# Fitting a helical minibinder to a DUF4183 domain

The site on this DUF4183 domain-containing protein from Bacillales poses a mixed chemical problem. Its strands offer aliphatic and aromatic side chains, while its loops and a short glycine-containing helix present backbone and a few polar groups. A binder has to cover the greasy surfaces without stranding polar atoms that would otherwise bond to water.

Target sequence: MQGPQGPQGPQGERGATGTVIIPDIIILPTVQRYFHVITEDTQTQVTFPANAFTNDEGTPITAFLDIGPNSYSNLYINGILQEGGIYLLNESALTIIFNNQDIFSGTPIIIEIVRFLAQVIA

Starting binder, 89 residues with two helices facing the target: MSKEELAELAQEILEKTMREAKKEEEKLKKEILEAIKEIEKNPGDKELQRKLAELKAKVSDIQRNAPRQAIRAALEAVREAAEKEAAAQ

In silico complex, binder last:
Amino acid sequence: MQGPQGPQGPQGERGATGTVIIPDIIILPTVQRYFHVITEDTQTQVTFPANAFTNDEGTPITAFLDIGPNSYSNLYINGILQEGGIYLLNESALTIIFNNQDIFSGTPIIIEIVRFLAQVIA
Amino acid sequence: MSKEELAELAQEILEKTMREAKKEEEKLKKEILEAIKEIEKNPGDKELQRKLAELKAKVSDIQRNAPRQAIRAALEAVREAAEKEAAAQ
């Protein structure tokens, strides 16, 4: 392969060209759910630490581990999905910032966190 | 690029896009909190109520669209990278 000192711009003699190979990329969601039952009536702004919650197996947690840039969450109060603008969620706590209804002791609170990951399939 | 490098590119774009969306979402939620405080001081102010509704709508738009936009951006970046490599061969 003693090709001439050709211009570095143009294509020289090389392997086959002209075929575009587009790999398969799959976006895989994973889901985790966290559960807490209200122990005191609340009215407006309230914060629940992560350690007030259990996971799907009933195991207490210390942090909401799936929160990150590649995630979103849903908040359910008494089984009813809540507007996304009324709460803040980070690894350590859920804060309900706007609640125009009373939340009574015994009310279940559920946080669902969906995380997604890009994966290349050969 | 290798398949692993394309997957890393996809993940990077997905993460960057979502991070930007979450930053704007958190900014809007802070504005919602401030609007609620103002409404408590002046509960009959219809302009404050309208502002609160607008802020909630903006948060809803981000939450609804950001995952789809992030996935689309990641897949488009991978497609462009693969096509550029094929054209250069």
């Amino acid at each position: 392969m003693q090709g001439p000192q050709g211009p570095q711009g143009p294509q020289g003699e090389r392997g086959a060209t002209g075929t575009v190979i587009i790999p398969d990329i799959i976006i895989l969601p994973t889901v985790q759910r966290y559960f807490h039952v209200i122990t005191e009536d609340t009215q407006t702004q309230v914060t629940f630490p992560a350690n007030a919650f259990t996971n799907d197996e009933g195991t207490p947690i210390t942090a909401f581990l799936d929160i990150g840039p590649n995630s979103y969450s849903n908040l359910y109060i008494n089984g009813i999905l809540q507007e996304g603008g009324i709460y803040l969620l980070n690894e350590s706590a859920l804060t309900i910032i706007f609640n125009n209804q009373d939340i009574f002791s015994g009310t279940p609170i559920i946080i669902e966190i969906v995380r997604f990951l890009a994966q290349v399939i050969a | 690029m290798s398949k692993e490098e394309l997957a890393e590119l996809a993940q990077e774009i997905l993460e960057k896009t979502m991070r930007e969306a979450k930053k704007e979402e958190e900014k809007l939620k802070k504005e919602i909190l401030e609007a609620i405080k103002e409404i408590e001081k002046n509960p009959g102010d219809k302009e404050l109520q309208r502002k609160l509704a607008e802020l909630k709508a903006k948060v809803s738009d981000i939450q609804r669209n950001a995952p789809r936009q992030a996935i689309r951006a990641a897949l488009e970046a991978v497609r462009e990278a693969a096509e550029k490599e094929a054209a250069a061969q």

All structures and binding outcomes here come from computer prediction, and none is an experimental measurement. Each round mutates the working design, the best so far, and is compared with it. Mutations always refer to the binder.

## Round 1: Ile32→Phe

Ile32→Phe is predicted to be harmful. In the first helix, Ile32 rests against the target's Gly85, where the lack of a side chain allows a close approach. With phenylalanine, the binder's placement becomes uncertain. The ring may be too bulky for this spot, though no reliable new contacts are available to confirm that. Isoleucine stays.

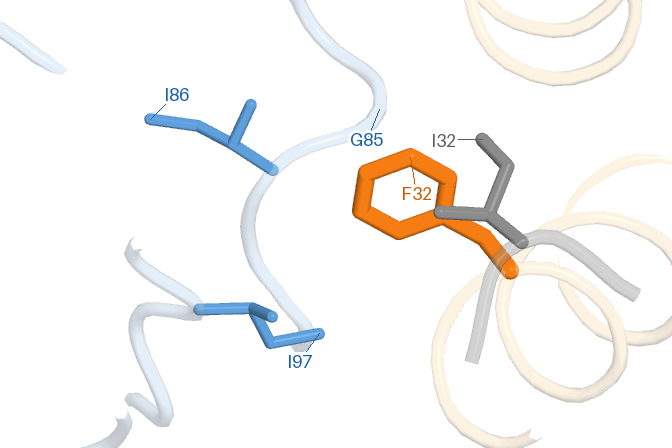
Ile32→Phe near the target's Gly85, Ile86 and Ile97, with the old side chain gray, the new one orange and target residues blue. Here and below, any dashes link polar atoms that lie close in one sampled model; the discussion ignores those that don't recur across predictions.

## Round 2: Glu15→Ser

The prediction for Glu15→Ser is harmless, with no clear gain. Glu15, in the first helix, lies against the target's loop at Pro69 and hydrogen-bonds to Asn70 through its own backbone. Serine preserves both interactions and adds a side-chain bond to Asn70. Elsewhere, the binder's Arg79 and Glu83 pick up the target's Ile22 and Val20, respectively. These additions bring no advantage, and Glu15 remains.

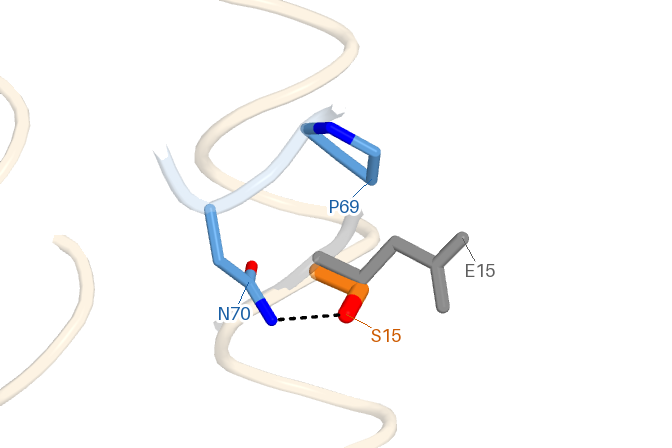
Glu15→Ser beside the target's Pro69 and Asn70.

## Round 3: Ala88→Gly

Ala88→Gly is predicted to make no real difference. This position, at the end of the second helix, has no lasting contact with the target as either residue. Removing a methyl group from a terminus probably costs little. The mutation is not kept.

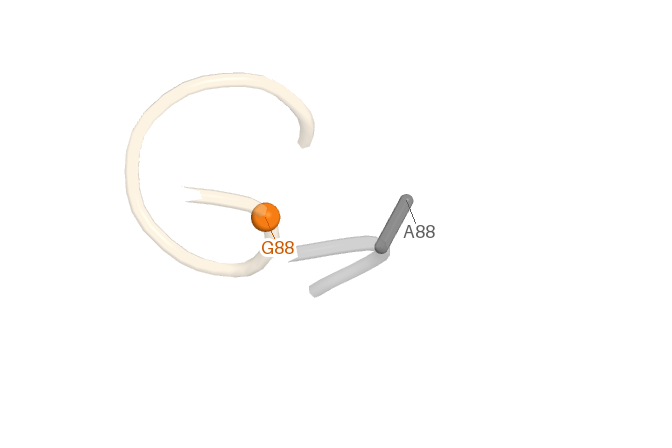
Ala88→Gly, with the old binder overlaid on the new pose and no target residue near enough to draw.

## Round 4: Arg79→Met

Replacing Arg79 with methionine is predicted to be harmless. The arginine, in the second helix, only grazes the target's Ile22. Methionine might seem a better partner for isoleucine, but it forms no persistent contact. The working design keeps arginine.

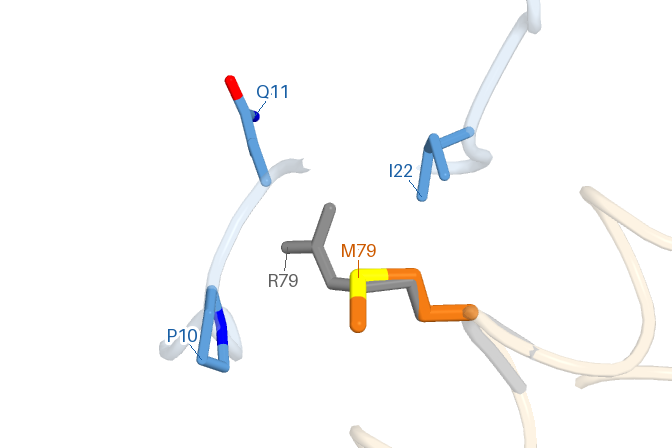
Arg79→Met with the target's Pro10, Gln11 and Ile22, the old binder overlaid on the new pose.

## Round 5: Ala10→Val

Ala10→Val comes out as neutral in the prediction. The larger side chain turns a glancing touch between the first helix and the target's Ala118 into proper packing. The binder's Arg19 also reaches the target's Pro69, while its Ala86 leaves the target's Val20. There seems to be room for valine but no net reward, so alanine stays.

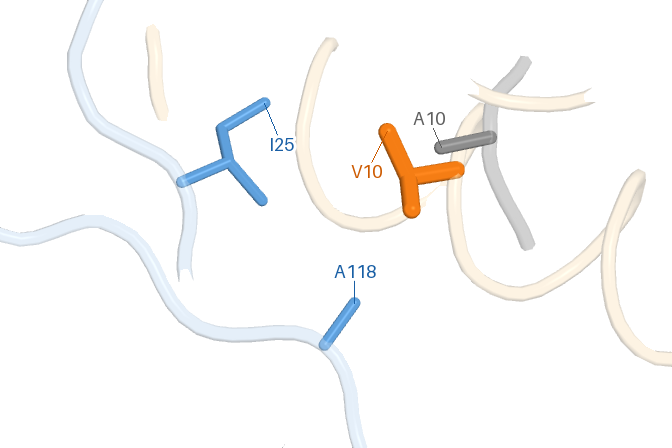
Ala10→Val between the target's Ile25 and Ala118.

## Round 6: Glu15→Gln

Glu15→Gln is predicted to be harmless. Glutamine has the reach of glutamate without the charge, and it lies against the target's Pro69 and Asn70, although the backbone hydrogen bond to Asn70 disappears. Together with the serine result, this suggests that the loop does not need a negative charge here. Glu15 is retained.

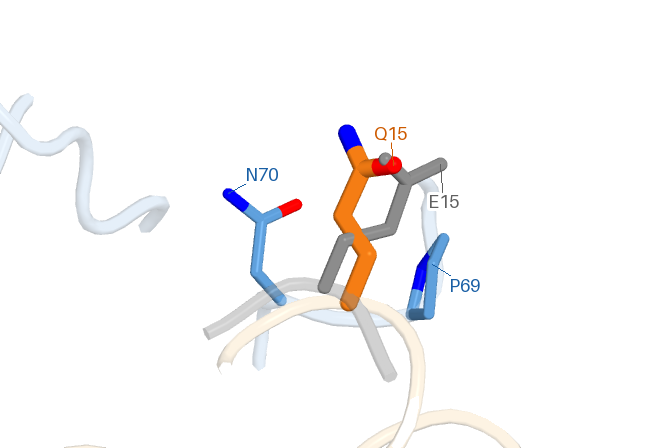
Glu15→Gln next to the target's Pro69 and Asn70.

## Round 7: Lys29→Gln

For Lys29→Gln, the predicted effect is harmful. From the first helix, Lys29 hydrogen-bonds to the backbone of the target's Gly84 and Tyr87 and lies along Gly85, Tyr87 and Leu88. With glutamine, the complex has no dependable arrangement. An amide can donate hydrogen bonds, but this shorter, neutral side chain probably cannot stand in for lysine's ammonium group. Lysine stays.

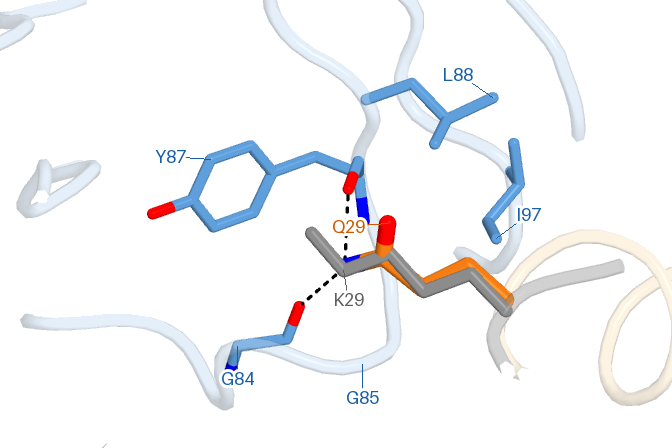
Lys29→Gln among the target's Gly84, Gly85, Tyr87, Leu88 and Ile97.

## Round 8: Lys29→Leu

Lys29→Leu is predicted to be harmful. Leucine could in principle supply nonpolar contact with the target's Tyr87 and Leu88, but it cannot bond to the backbone at Gly84 and Tyr87, and the docking is again uncertain. Both replacements suggest that this spot wants a long carbon chain and a charged donor together. Lys29 remains.

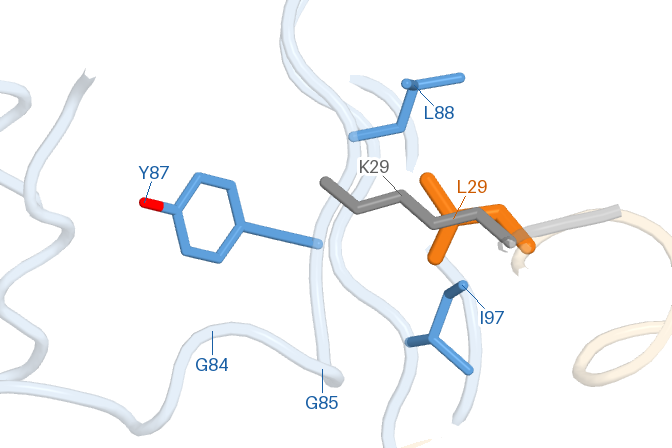
Lys29→Leu with the target's Gly84, Gly85, Tyr87, Leu88 and Ile97.

## Round 9: Leu14→Val/Arg79→Glu

Together, Leu14→Val/Arg79→Glu are predicted to be harmless. Leu14, in the first helix, leans on the target's Asn70, whereas the shorter valine only brushes Ile27, Asn70 and Phe116. Glu79 skims the target's Ile22 as arginine does.

Nearby, the binder's Gln11 gains a bond to the target's Phe116 backbone, its Arg19 meets Pro69, and its Lys22 trades contact with Pro69 for a bond to the Gly68 backbone. These shifts may offset the looser packing. Neither mutation is carried forward.

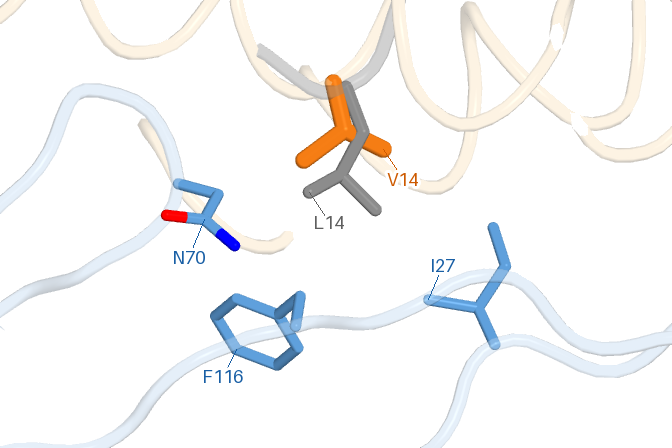
Leu14→Val facing the target's Ile27, Asn70 and Phe116.

## Round 10: Ala74→Gly

Ala74→Gly is predicted to be helpful. Neither residue makes steady contact with the target from this position in the second helix, so any benefit is presumably indirect. The binder's Leu6 and Leu75 now meet the target's Ile25 and Ile27, respectively, and its Gln11 bonds to the Phe116 backbone. Meanwhile, the binder's Met18 and Ala86 let go of the target's Asn70 and Val20.

Glycine usually destabilizes a helix, but losing the methyl group may let these helices settle differently against the strands. Gly74 enters the working design.

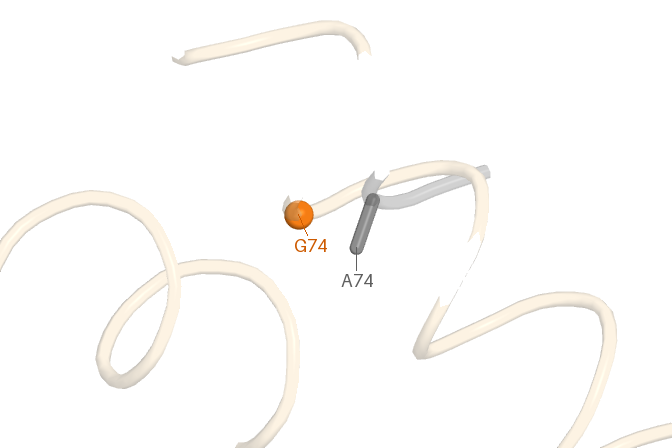
Ala74→Gly, with no target residue close enough to show.

## Round 11: Leu6→Ile/Glu15→Asp

The pair Leu6→Ile/Glu15→Asp is predicted to be very harmful. Ile6 keeps leucine's contacts with the target's Pro23 and Ile25. Asp15 keeps Asn70 but loses Pro69, as does the binder's Lys22, while its Met18 moves onto the target's Asn70 and Ser71.

The hold on the loop changes, yet short length alone is an unlikely cause, since serine is tolerated at 15. Both new residues also favor helices less than those they replace. The damage cannot be assigned to either one, and both are dropped.

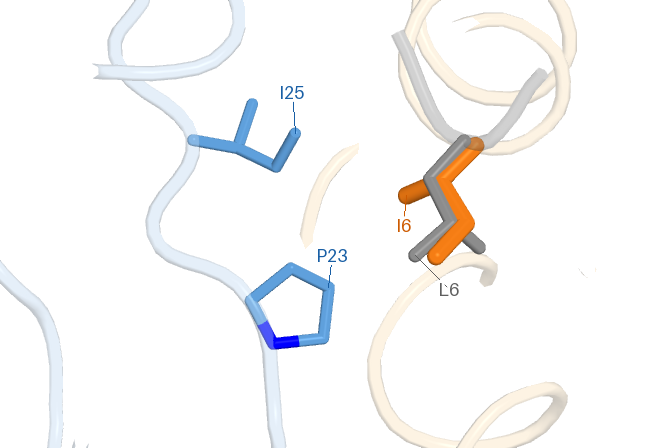
Leu6→Ile against the target's Pro23 and Ile25.

## Round 12: Lys3→Leu

Lys3→Leu is predicted to leave binding about the same. At the start of the first helix, lysine touches the target's Gln11 and Val120, and leucine keeps only Val120. Either side chain can offer carbon to that valine, which may explain the tolerance. Lysine is kept.

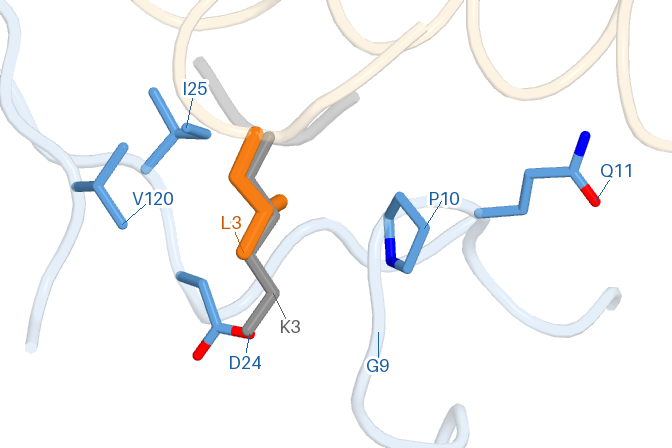
Lys3→Leu near the target's Gly9, Pro10, Gln11, Asp24, Ile25 and Val120.

## Round 13: Ile36→Lys

A harmful effect is predicted for Ile36→Lys. Late in the first helix, Ile36 sits against the target's Phe98. Lysine gives up that contact and only skims Asn99. The binder's Leu33 and Ala86 gain contact with the target's Ile97 and Val20, but this does not compensate. The exposed ring probably needs a nonpolar partner, and isoleucine stays.

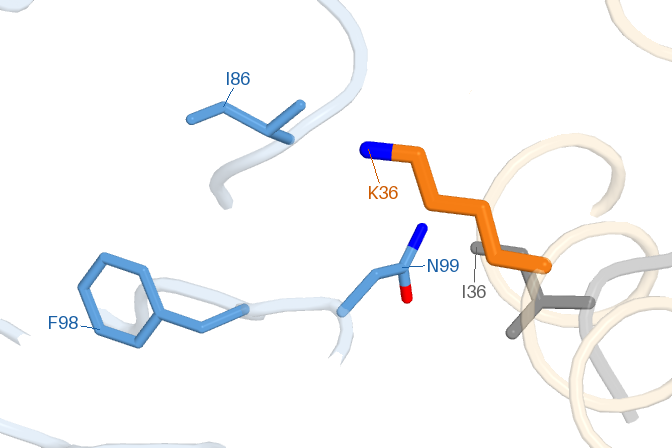
Ile36→Lys by the target's Ile86, Phe98 and Asn99.

## Round 14: Pro67→Ser

Pro67→Ser is predicted to be harmless. Serine sits against the same rings as proline, the target's Tyr72 and Phe116, and the binder's Met18 gains contact with the target's Ser71. A compact residue may be enough at this point in the second helix, even without proline's rigidity. With nothing gained overall, Pro67 remains.

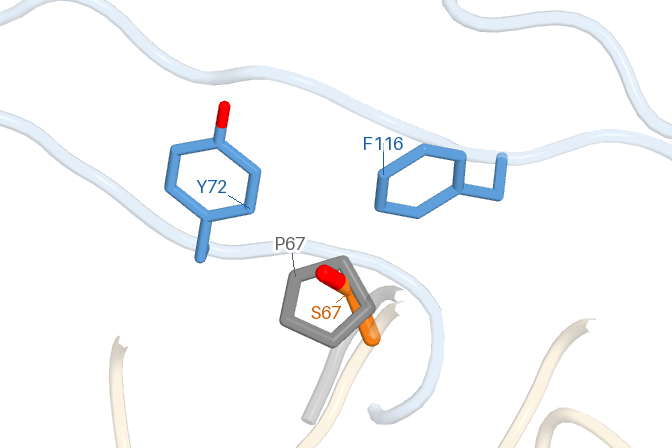
Pro67→Ser against the target's Tyr72 and Phe116.

## Round 15: Gln11→Tyr

Gln11→Tyr is predicted to be severely harmful. In the first helix, the binder's Gln11 hydrogen-bonds to the target backbone at Phe116 and Ala118 and lies against Leu117. Its amide can both donate and accept, a good match for an exposed strand edge.

Tyrosine loses these interactions, instead touching the target's Asn70 and bonding to Arg115, while the binder's Ala86 regains the target's Val20. The new contacts appear to be a poor substitute for pairing with the strand. Glutamine stays.

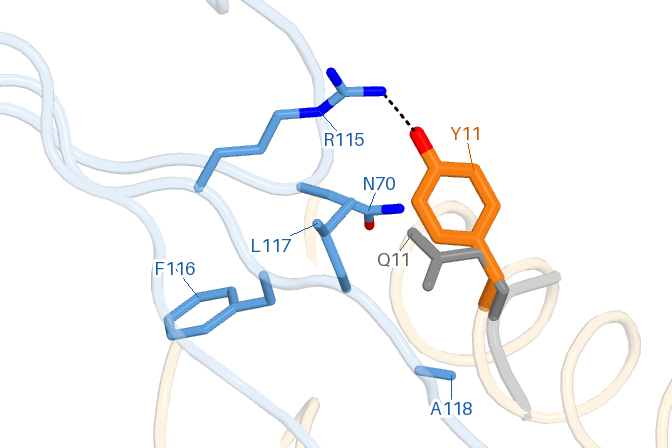
Gln11→Tyr with the target's Asn70, Arg115, Phe116, Leu117 and Ala118.

## Round 16: Lys56→Met/Val78→Ala

Lys56→Met/Val78→Ala, both in the second helix, are predicted to be helpful as a pair. Lys56 forms a salt bridge with the target's Glu83; methionine gives this up and nestles against Gly85, Ile86 and Phe98. Val78 rests on the target's Pro23, whereas alanine makes only a light touch on Ile25. The binder's Leu33 also gains the target's Ile97, and its Val59 gains Gly84.

Covering this nonpolar patch may be worth more than a salt bridge that competes with water, although neither mutation is tested alone. Both join the working design.

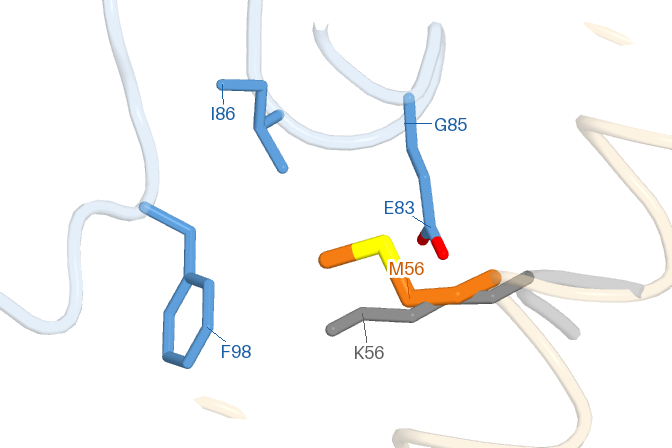
Lys56→Met among the target's Glu83, Gly85, Ile86 and Phe98.

## Round 17: Gln63→Asp

The prediction finds Gln63→Asp helpful. In the second helix, Gln63 lies against the target's Gly84 and hydrogen-bonds to its backbone. Aspartate loses the bond, scarcely reaches Gly84 and puts a negative charge in the neighborhood of the target's Glu83. The contacts do not explain the improvement. Asp63 is carried forward.

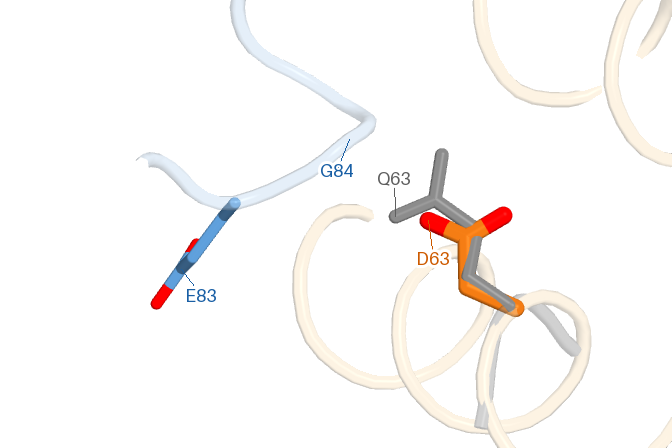
Gln63→Asp near the target's Glu83 and Gly84.

## The resulting design

The best design carries Lys56→Met/Gln63→Asp/Ala74→Gly/Val78→Ala. It is predicted to bind far better than the starting design, and its interface is modelled with confidence.

Final binder sequence: MSKEELAELAQEILEKTMREAKKEEEKLKKEILEAIKEIEKNPGDKELQRKLAELMAKVSDIDRNAPRQAIRAGLEAAREAAEKEAAAQ

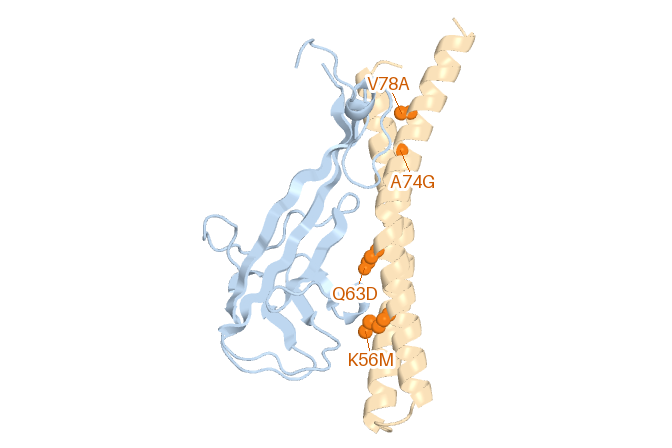
The whole final complex, with the target pale blue, the binder pale orange and side chains that differ from the start as orange spheres.

## What this target wants

The predictions favor polar side chains that meet the target's backbone. The binder's Gln11 pairs its amide with Phe116 and Ala118, and its Lys29 reaches Gly84 and Tyr87. Tyrosine at 11 and glutamine or leucine at 29 are best avoided. The binder's Lys22 makes similar bonds to Gly68 and Ser71, though it is never varied.

Around the target's Gly85, Ile86, Ile97 and Phe98, the predictions favor aliphatic cover from the binder's Ile32, Leu33, Ile36, Leu52, Met56 and Val59, with methionine supported only alongside Ala78. Phenylalanine at 32 and lysine at 36 fare poorly. A second nonpolar surface, the target's Ile25, Ile27, Tyr72 and Phe116, is covered by the binder's Leu6, Leu14, Pro67, Ile71 and Leu75.

Binder positions 3, 10, 67, 79 and 88 tolerate the replacements tried. Position 15 accepts serine or glutamine, but Asp15 combined with Ile6 is strongly disfavored. The predictions also prefer glycine at 74 and aspartate at 63, neither of which makes a firm contact, so a design for this site should be judged by the fit of the whole interface as well as by what each side chain touches.